# Side-chain replacements in an antibody Fv against a Burkholderiales ferredoxin-type protein

The target is a 2Fe-2S ferredoxin-type domain-containing protein from Burkholderiales, or possibly one domain of it: MSATFTVRLQRPGADPAQFEAPGDLPVLLAAERAGLAMESSCRNGTCRSCICLMEAGSVAYRIAWPGLSADEKHEGWILPCVAYATGDLALALPL

The starting Fv, numbered sequentially along each chain, is: VH: EVQLVESGGGLVQPGGSLRLSCAASGFSFSLSKMNWVRQAPGKGLEWVGQIREKLFGYTTHYAESVKGRFTISRDDSKNSLYLQMNSLKTEDTAVYYCARLSNQPDEKDYWGQGTTVTVSS VL: DIVMTQTPLSLSVTPGQPASISCKSSQSFEDFVSRDFFNWVLQKPGQSPQRLIYEISNRDSGVPDRFSGSGSGTDFTLKISRVEAEDVGVYYCMQSWTLPTFGQGTKLEIK

A model of the two together, with the target as the first chain:
């Protein structure tokens, strides 16, 4: 059984939401399974339309080159369409 | 390495204005939310305000004690943070720090050396 | 606004003895991710503040292991197992779950 983590999601103009993300499922797909909409387009880590800020927690990528700079990763920016939770997360959607 | 250097402090009369600057280097300033924190003589730390990153629309937030009088701005092309202080009061007398307060486990908090503002007749 | 209340506001400690500082918050840090935003900050005499403990109990790099943090909910504690002369300064609890707020500070002095 893969671990399941809790994700708290801050959305512009909406109350915070919370959902469960299995560690073997991309965070975006876990949000959609919970009935929450997140911005996306390519869903393969290249277009960056799903970008959001991870204010707490950790993720891993199973692709070699997610469309994030080293500085963006260092500052906590993630691509939920290809990011896998490795702990509980606090995420904030940009405007 | 990482540096935050405040400037622009000085002596000003009540009702006056000052503009503080903070020059940043050694980290990705444009990707960071930035804060002003002050410390009155012999007192504790008081958060003054925050400005968010570009992707969050550069939105600002202020402590109630300064709201309407102080304005935070930034210039990402110059790695600079600013605090415009208007209608200054004697209780605004403090050392003002610019700070990058991180919640990431791999990141340290960064504080400048502070710049002193004295508001008196 | 989350109010952070520290006790005591002043400590005078004989070198080698333990010290303990309490912080109470006006809002509970009960869920996992909110705990990631509770910190302890030290301001040594004549210096800028520096983070000492992050995420309630994790020491920043270079912080001696005689410092430990603990707590949950609204009650948090910083302990120094054996106070040394270099530990003098003002200790603040701090939260950044919402907009940052600080406790009043606890001044630690050597007897």
């Amino acid at each position: 059984m893969s671990a399941t983590f809790t994700v708290r999601l801050q959305r512009p103009g909406a109350d915070p939401a919370q959902f469960e993300a299995p560690g073997d499922l991309p965070v975006l797909l876990a949000a959609e399974r919970a009935g929450l909409a997140m911005e996306s387009s390519c869903r393969n880590g290249t277009c960056r339309s799903c970008i959001c800020l991870m204010e707490a927690g950790s993720v891993a990528y199973r692709i070699a080159w997610p469309g994030l700079s080293a500085d963006e990763k260092h500052e906590g920016w993630i691509l939920p369409c290809v990011a896998y939770a490795t702990g509980d997360l606090a995420l904030a959607l940009p405007l | 390495e990482v540096q935050l250097v405040e400037s622009g402090g000085g002596l000003v009369q009540p009702g006056g204005s000052l503009r503080l600057s903070c020059a940043a280097s050694g980290f990705s300033f444009s990707l960071s939310k930035m804060n002003w924190v002050r410390q009155a003589p012999g007192k504790g730390l008081e958060w003054v305000g925050q400005i968010r990153e570009k992707l969050f629309g550069y939105t600002t937030h202020y402590a109630e004690s300064v709201k309407g009088r102080f304005t935070i701005s930034r210039d990402d092309s110059k790695n600079s943070l600013y605090l415009q202080m208007n209608s200054l009061k004697t209780e605004d007398t403090a050392v003002y720090y610019c700070a990058r307060l991180s919640n990431q486990p791999d990141e340290k908090d960064y504080w400048g050396q502070g710049t002193t503002v004295t508001v008196s007749s | 606004d989350i109010v952070m209340t520290q006790t005591p506001l002043s400590l005078s400690v004989t070198p080698g003895q333990p010290a303990s500082i309490s912080c109470k918050s006006s809002q509970s840090f009960e869920d996992f991710v909110s705990r990631d935003f509770f910190n302890w900050v030290l301001q040594k005499p004549g210096q800028s503040p520096q983070r000492l403990i992050y995420e309630i109990s994790n020491r920043d790099s270079g912080v001696p292991d005689r410092f430990s943090g603990s707590g949950s909910g609204t009650d948090f504690t910083l302990k120094i197992s054996r106070v040394e002369a270099e530990d003098v300064g003002v200790y603040y609890c701090m939260q950044s779950w919402t907009l940052p707020t600080f406790g009043q500070g606890t001044k630690l002095e050597i007897k």

Every structure here is predicted, and every effect reflects a computed score for the modelled interface rather than a measurement.

(1) Glycine in place of heavy Ser28, with lysine in place of heavy Arg52, is predicted to be severely damaging. In the parent, here the starting design, Ser28 hydrogen-bonds to target Asp71 and Arg52 forms a salt bridge with target Glu55. Glycine has no hydroxyl, and lysine keeps the charge with less reach, so both interactions may suffer. The mutant cannot be placed reliably on the target, however, and the cause remains uncertain.

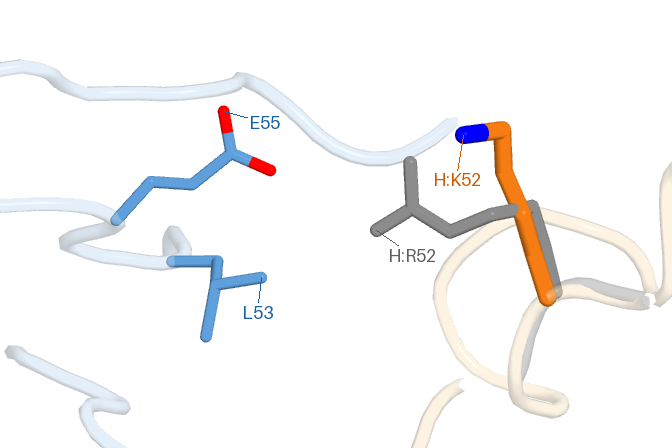
Lysine (orange) in place of heavy Arg52 (gray), overlaid on the parent's pose, with target Leu53 and Glu55 (blue). Throughout, dashed lines are the polar contacts of just the one model drawn; some don't hold up in repeat predictions, and the text doesn't count them.

(2) Threonine in place of heavy Ser28 and asparagine in place of heavy Asp106 are together predicted to be neutral, and the parent stands. Threonine retains a hydroxyl, along with the hydrogen bond and packing at target Asp71. Asp106 only grazes target His74, so little is presumably lost when asparagine makes no lasting contact.

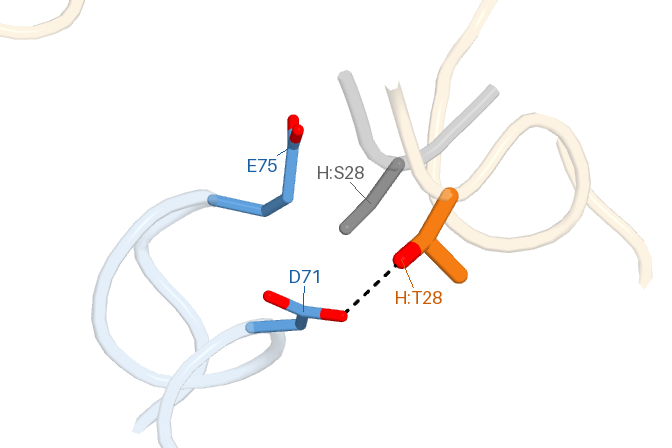
Threonine in place of heavy Ser28, with target Asp71 and Glu75.

(3) With phenylalanine in place of heavy Ser28 and glutamine in place of heavy Glu107, the score is essentially unchanged, and neither is kept. Phenylalanine gives up the hydrogen bond to target Asp71 but lies against both Asp71 and Glu75. Glutamine stays on target His74, now bonding to its backbone, and removes a negative charge near Glu75. Gains and losses may cancel, or all may be small.

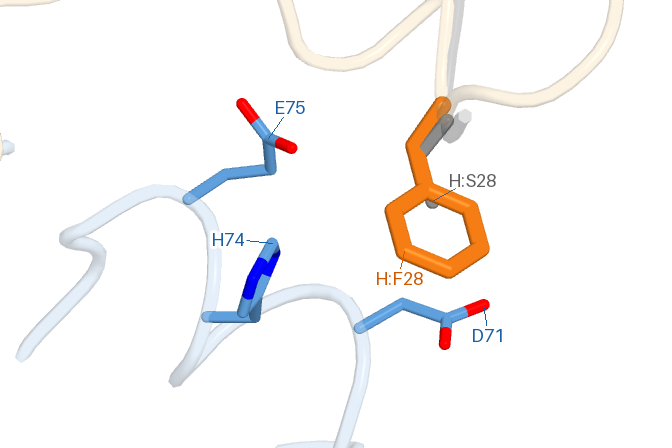
Phenylalanine in place of heavy Ser28, with target Asp71, His74 and Glu75.

(4) Isoleucine in place of heavy Leu55, combined with alanine in place of light Asp31, is predicted to destabilize the complex greatly. The parent's Leu55 rests on target Trp77 and Pro94 and shares a main-chain hydrogen bond with target Leu95, while Asp31 pairs with target Arg8. Alanine cannot form that salt bridge, and β-branching may disturb the fit at heavy position 55, but the mutant yields no dependable pose to confirm either idea.

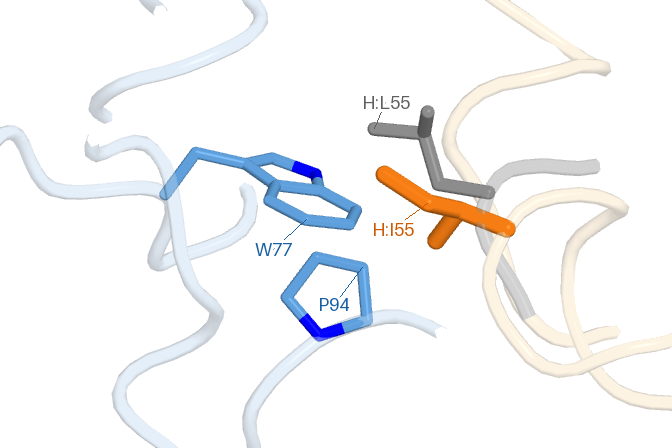
Isoleucine in place of heavy Leu55, with target Trp77 and Pro94.

(5) The mutant with glycine in place of heavy Phe56 and arginine in place of heavy Asn103 is far inferior by the score. Phe56, in CDR-H2, covers a hydrophobic patch of target Leu53, Trp77, Ala92, Leu93 and Pro94, whereas Asn103 merely brushes target Glu55. Losing the ring seems the likelier cause, although the replacements are not separated and the mutant's position on the target is unresolved.

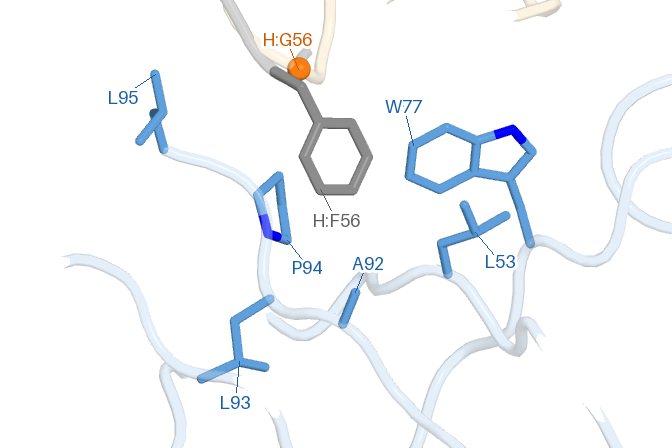
Glycine in place of heavy Phe56, overlaid on the parent's pose, with target Leu53, Trp77 and Ala92 to Leu95.

(6) Glutamine in place of heavy Glu53, with alanine in place of heavy Glu107, is computed to be favorable, and this mutant becomes the parent. Glu53 scarcely reaches target Leu53 and Trp77, whereas glutamine settles against Trp77. Alanine forfeits the hydrogen bond to target His74 but removes a like charge near target Glu75. Shedding two carboxylates plausibly suits a surface that is partly hydrophobic and partly acidic, though neither replacement can be credited alone.

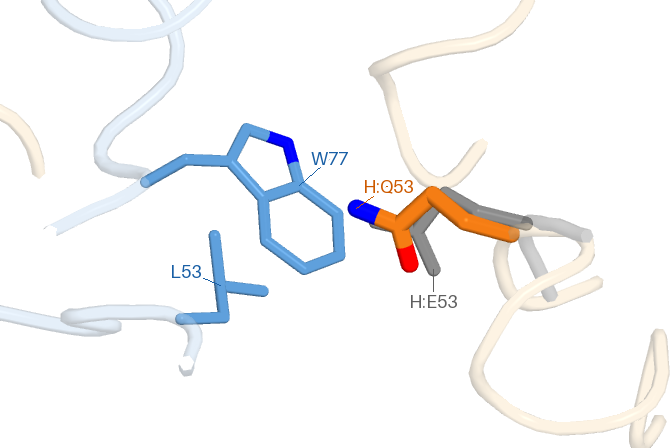
Glutamine in place of heavy Glu53, with target Leu53 and Trp77.

(7) Glutamate in place of heavy Ala107 and leucine in place of light Asp36 are jointly predicted to be beneficial, and both carry forward. The restored glutamate regains its hydrogen bond and packing at target His74. Leucine loses the aspartate's bond to the backbone of target Gly57 but extends its packing from Ala56 to Asp88 and Leu89. Light Arg35 now forms a salt bridge with Asp88 as light Val33 leaves it, a pairing perhaps eased by removal of the neighboring negative charge.

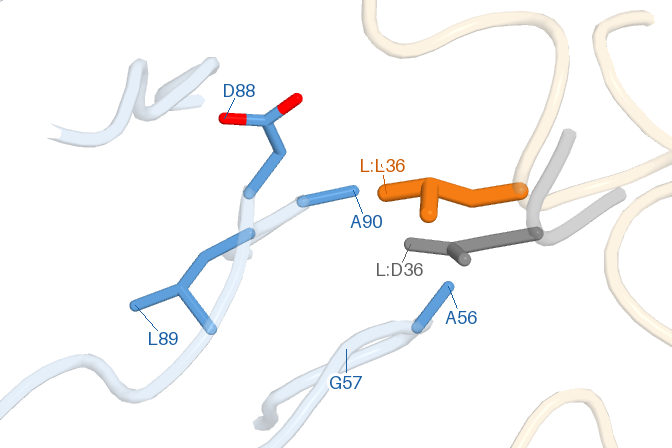
Leucine in place of light Asp36, with target Ala56, Gly57, Asp88, Leu89 and Ala90.

(8) Tyrosine in place of heavy Arg52, with isoleucine in place of light Pro100, gives a mutant that is superior by the score and becomes the parent. The salt bridge to target Glu55 gives way to a hydrogen bond plus packing, suggesting that this position need not be charged. Light Val33 gains contact with target Thr6 and Ala90, while light Phe32 leaves Thr6. Neither residue at light position 100 engages the target steadily, so any contribution there is probably indirect.

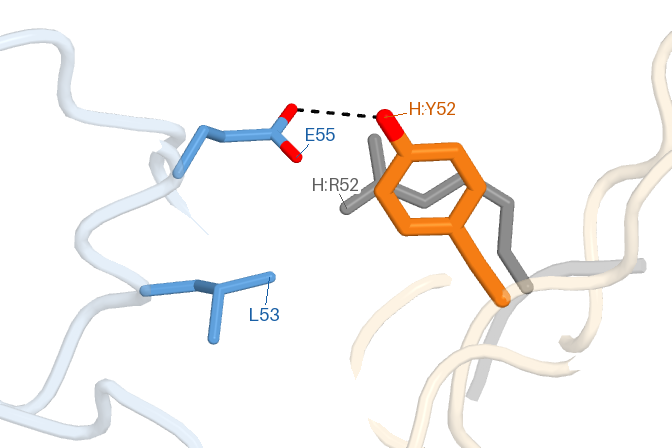
Tyrosine in place of heavy Arg52, with target Leu53 and Glu55.

(9) Tyrosine in place of heavy Arg100, alongside serine in place of light Arg35, is predicted to be deleterious. Two salt bridges disappear: tyrosine meets target Glu75 through a hydrogen bond and packing instead, and serine loses hold of target Asp88. The exchange of arginine for tyrosine resembles that in mutant 8, but its effect here cannot be separated from the loss at Asp88.

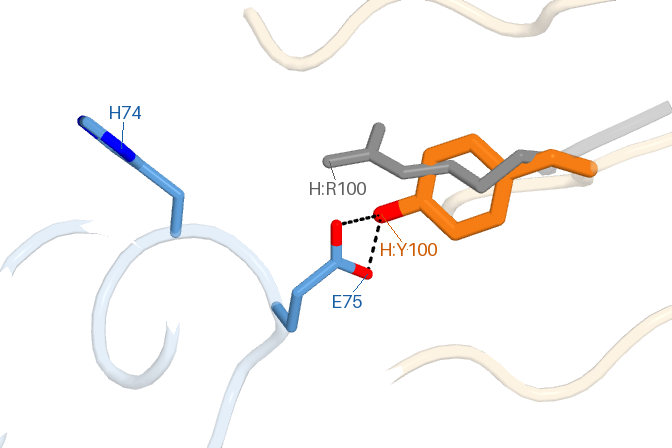
Tyrosine in place of heavy Arg100, with target His74 and Glu75.

(10) Lysine in place of heavy Ser32 and methionine in place of heavy Asn103 are computed to be highly unfavorable as a pair. Lysine converts a hydrogen bond with target Glu75 into a salt bridge, and methionine touches target Ala56 as asparagine does. Elsewhere, heavy Glu107 loses target His74 and sits near the like charge of Glu75, and heavy Tyr52 no longer lies against target Glu55. The longer side chains may gain an ion pair at the expense of the surrounding fit.

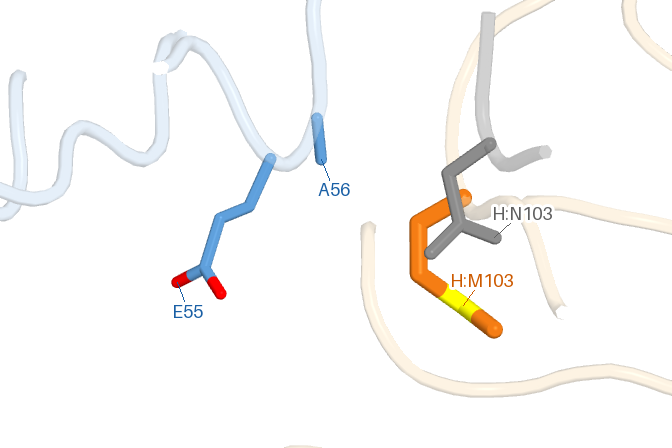
Methionine in place of heavy Asn103, with target Glu55 and Ala56.

(11) Asparagine in place of heavy Ser28, with phenylalanine in place of heavy Gln53, is predicted to destabilize the complex. Asparagine touches target Asp71 without serine's hydrogen bond, while phenylalanine adds target Leu53 to the Trp77 contact. Packing is lost between heavy Leu31 and target Glu75, heavy Tyr52 and target Glu55, and light Val33 and target Thr6. Since mutant 3 loses the same hydrogen bond at no net cost, the bulk at heavy position 53 may be responsible.

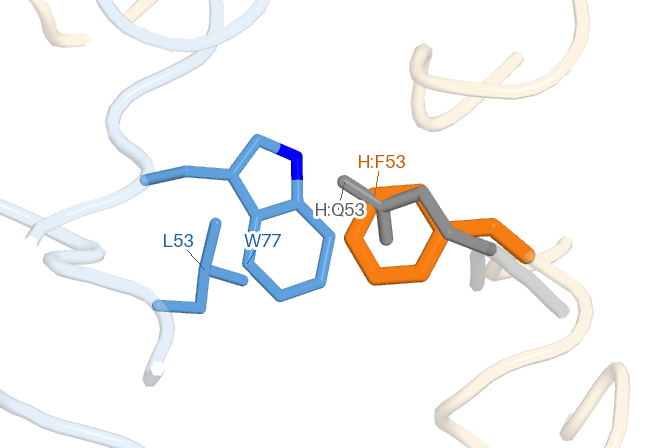
Phenylalanine in place of heavy Gln53, with target Leu53 and Trp77.

(12) The combination of isoleucine in place of heavy Phe56 and asparagine in place of light Val33 is inferior by the score. Isoleucine still reaches target Leu53, Trp77 and Ala92 but misses Leu93 and Pro94. Valine's packing against target Thr6, Arg8 and Ala90 gives way to glancing contacts. Light Phe37 also leaves target Glu55, although light Phe32 gains target Gln18. Reduced nonpolar coverage by both chains is a reasonable explanation.

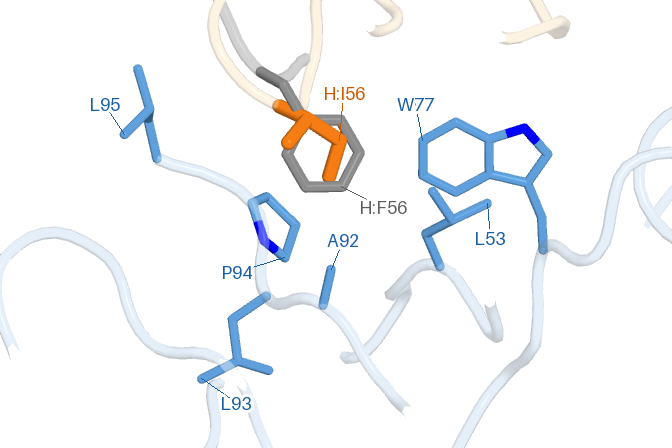
Isoleucine in place of heavy Phe56, with target Leu53, Trp77 and Ala92 to Leu95.

(13) Asparagine in place of heavy Ser32, together with arginine in place of heavy Asn103, is predicted to be damaging. Asparagine keeps the hydrogen bond to target Glu75 and adds packing. Heavy residue 103 shifts from target Ala56 to Glu55 without forming a salt bridge, and heavy Leu31 gains contact with target Trp77. These contacts do not explain the decline, though mutant 10 also enlarges both positions and fares poorly.

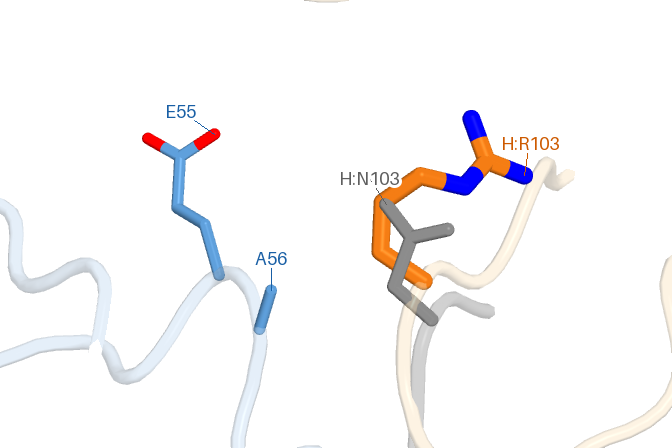
Arginine in place of heavy Asn103, with target Glu55 and Ala56.

(14) Glutamate in place of heavy Gly57 and tyrosine in place of light Arg35 are predicted to be tolerated without benefit, so the parent is retained. Glutamate rests against target Leu95, which glycine hardly reaches, and tyrosine trades the salt bridge with target Asp88 for a hydrogen bond and packing. Light Phe32 gains target Thr6 as light Val33 loses target Ala90. Asp88 thus appears to accept a neutral partner long enough to reach it.

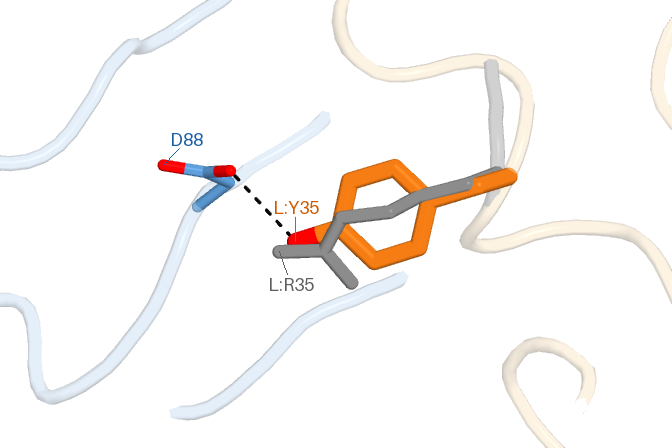
Tyrosine in place of light Arg35, with target Asp88.

(15) Arginine in place of light Phe37, with lysine in place of light Trp97, is computed to be unfavorable. The phenyl ring's packing across target Glu55, Ala56 and Ala90 is exchanged for a salt bridge to Glu55, and lysine does not maintain tryptophan's contact with target Arg8, which it may repel. Heavy Asn103 gains a bond to the Glu55 backbone and light Phe32 reaches target Asp88, but these apparently do not offset the loss of the aromatic surfaces.

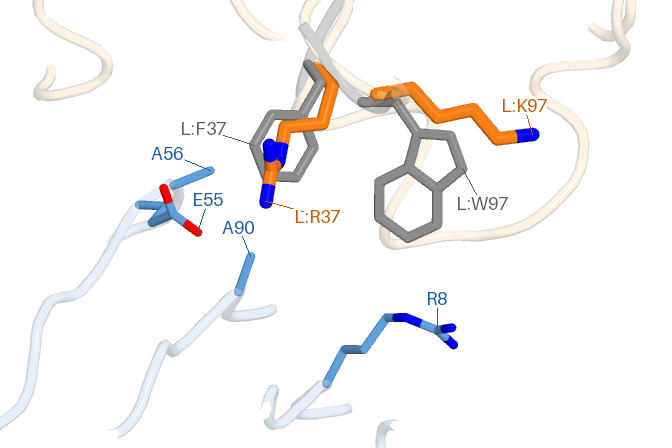
Arginine in place of light Phe37 and lysine in place of light Trp97, with target Arg8, Glu55, Ala56 and Ala90.

(16) With phenylalanine in place of heavy Gln53 and leucine in place of light Phe37, the predicted effect is deleterious. Phenylalanine again adds target Leu53, while leucine keeps only Ala56 of the former ring's target contacts. Heavy Asn103 gains a bond to the target Glu55 backbone, and light Phe32 reaches target Thr6 and Arg8. As in mutant 11, however, heavy Leu31 loses target Glu75 and light Val33 loses Thr6, which suggests that a ring at heavy position 53 shifts the wider interface.

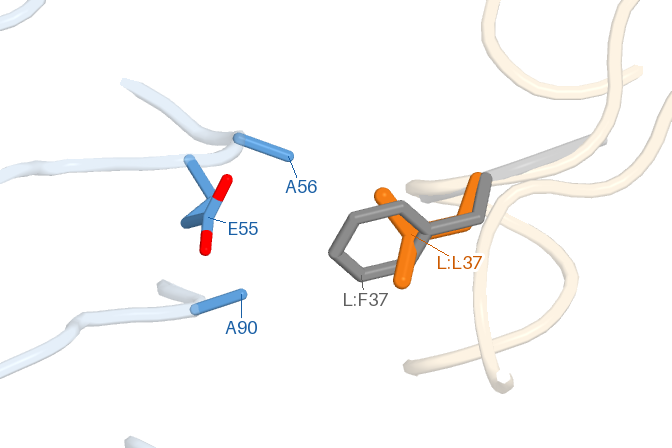
Leucine in place of light Phe37, with target Glu55, Ala56 and Ala90.

(17) Valine in place of heavy Phe56, with serine in place of heavy Pro105, is predicted to destabilize the complex severely. Valine only skims the hydrophobic patch, and serine loses proline's faint contact with target Gly57. New contacts from heavy Leu31 to target Trp77 and from heavy Gln104 to the target Glu55 backbone do not compensate. Mutants 5 and 12 also point to a need for size at heavy position 56, although a more flexible CDR-H3 could contribute here.

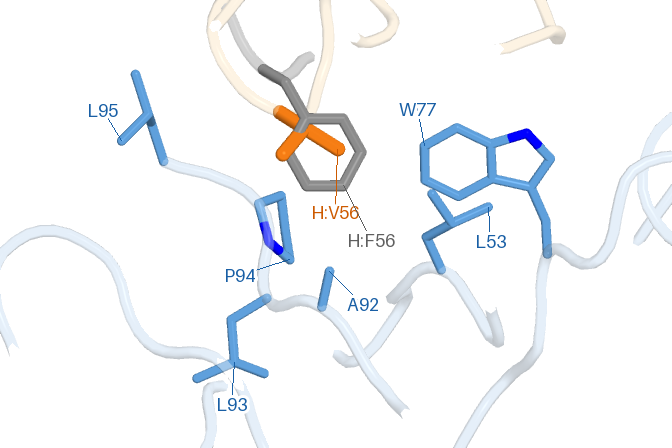
Valine in place of heavy Phe56, with target Leu53, Trp77 and Ala92 to Leu95.

The best design overall is mutant 8: VH: EVQLVESGGGLVQPGGSLRLSCAASGFSFSLSKMNWVRQAPGKGLEWVGQIYQKLFGYTTHYAESVKGRFTISRDDSKNSLYLQMNSLKTEDTAVYYCARLSNQPDEKDYWGQGTTVTVSS VL: DIVMTQTPLSLSVTPGQPASISCKSSQSFEDFVSRLFFNWVLQKPGQSPQRLIYEISNRDSGVPDRFSGSGSGTDFTLKISRVEAEDVGVYYCMQSWTLITFGQGTKLEIK

It carries tyrosine in place of heavy Arg52, glutamine in place of heavy Glu53, leucine in place of light Asp36 and isoleucine in place of light Pro100. It is far superior to the starting design by the score, and its interface is predicted with confidence.

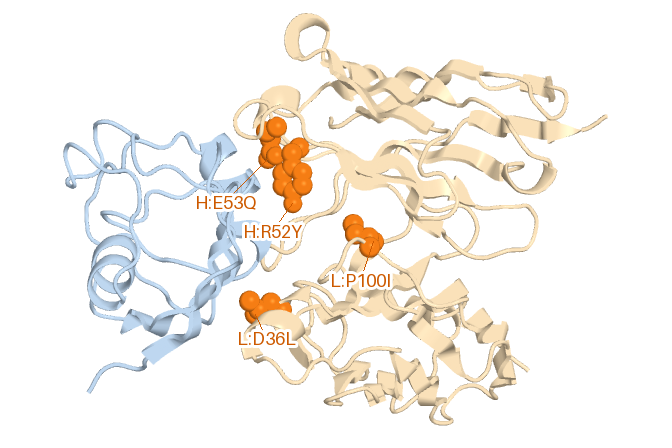
The whole final complex, with the target pale blue, the binder pale orange and the side chains that differ from the start as orange spheres.

Because the replacements come in pairs, the preferences of single positions are inferences. Most consistently, the predictions favor a large aromatic side chain at heavy position 56, supported by heavy Leu55 and a neutral heavy Gln53, over the hydrophobic patch around target Trp77. They also favor nonpolar light-chain packing, with Val33, Leu36, Phe37 and Trp97 covering target Thr6, Arg8, Ala56 and Asp88 to Ala90.

At the target's acidic residues, the predictions favor hydrogen-bond donors or cations that fit without displacing their neighbors. Heavy Ser32 and Arg100 serve target Glu75, heavy Lys33 and Tyr52 serve target Glu55, and arginine or tyrosine at light position 35 serves target Asp88. Heavy Gln104 and Glu107 add hydrogen bonds to the target's Met54 backbone and His74, respectively, while heavy position 28, beside target Asp71, accepts serine, threonine or phenylalanine.

The predictions disfavor shrinking heavy Phe56, giving up the light-chain aromatic contacts, enlarging heavy Ser32 and Asn103 together, and placing phenylalanine at heavy position 53. Isoleucine at heavy position 55 with alanine at light position 31 is also disfavored, as is glycine at heavy position 28 with lysine at heavy position 52. A new salt bridge does not appear to repay a broad loss of packing around it.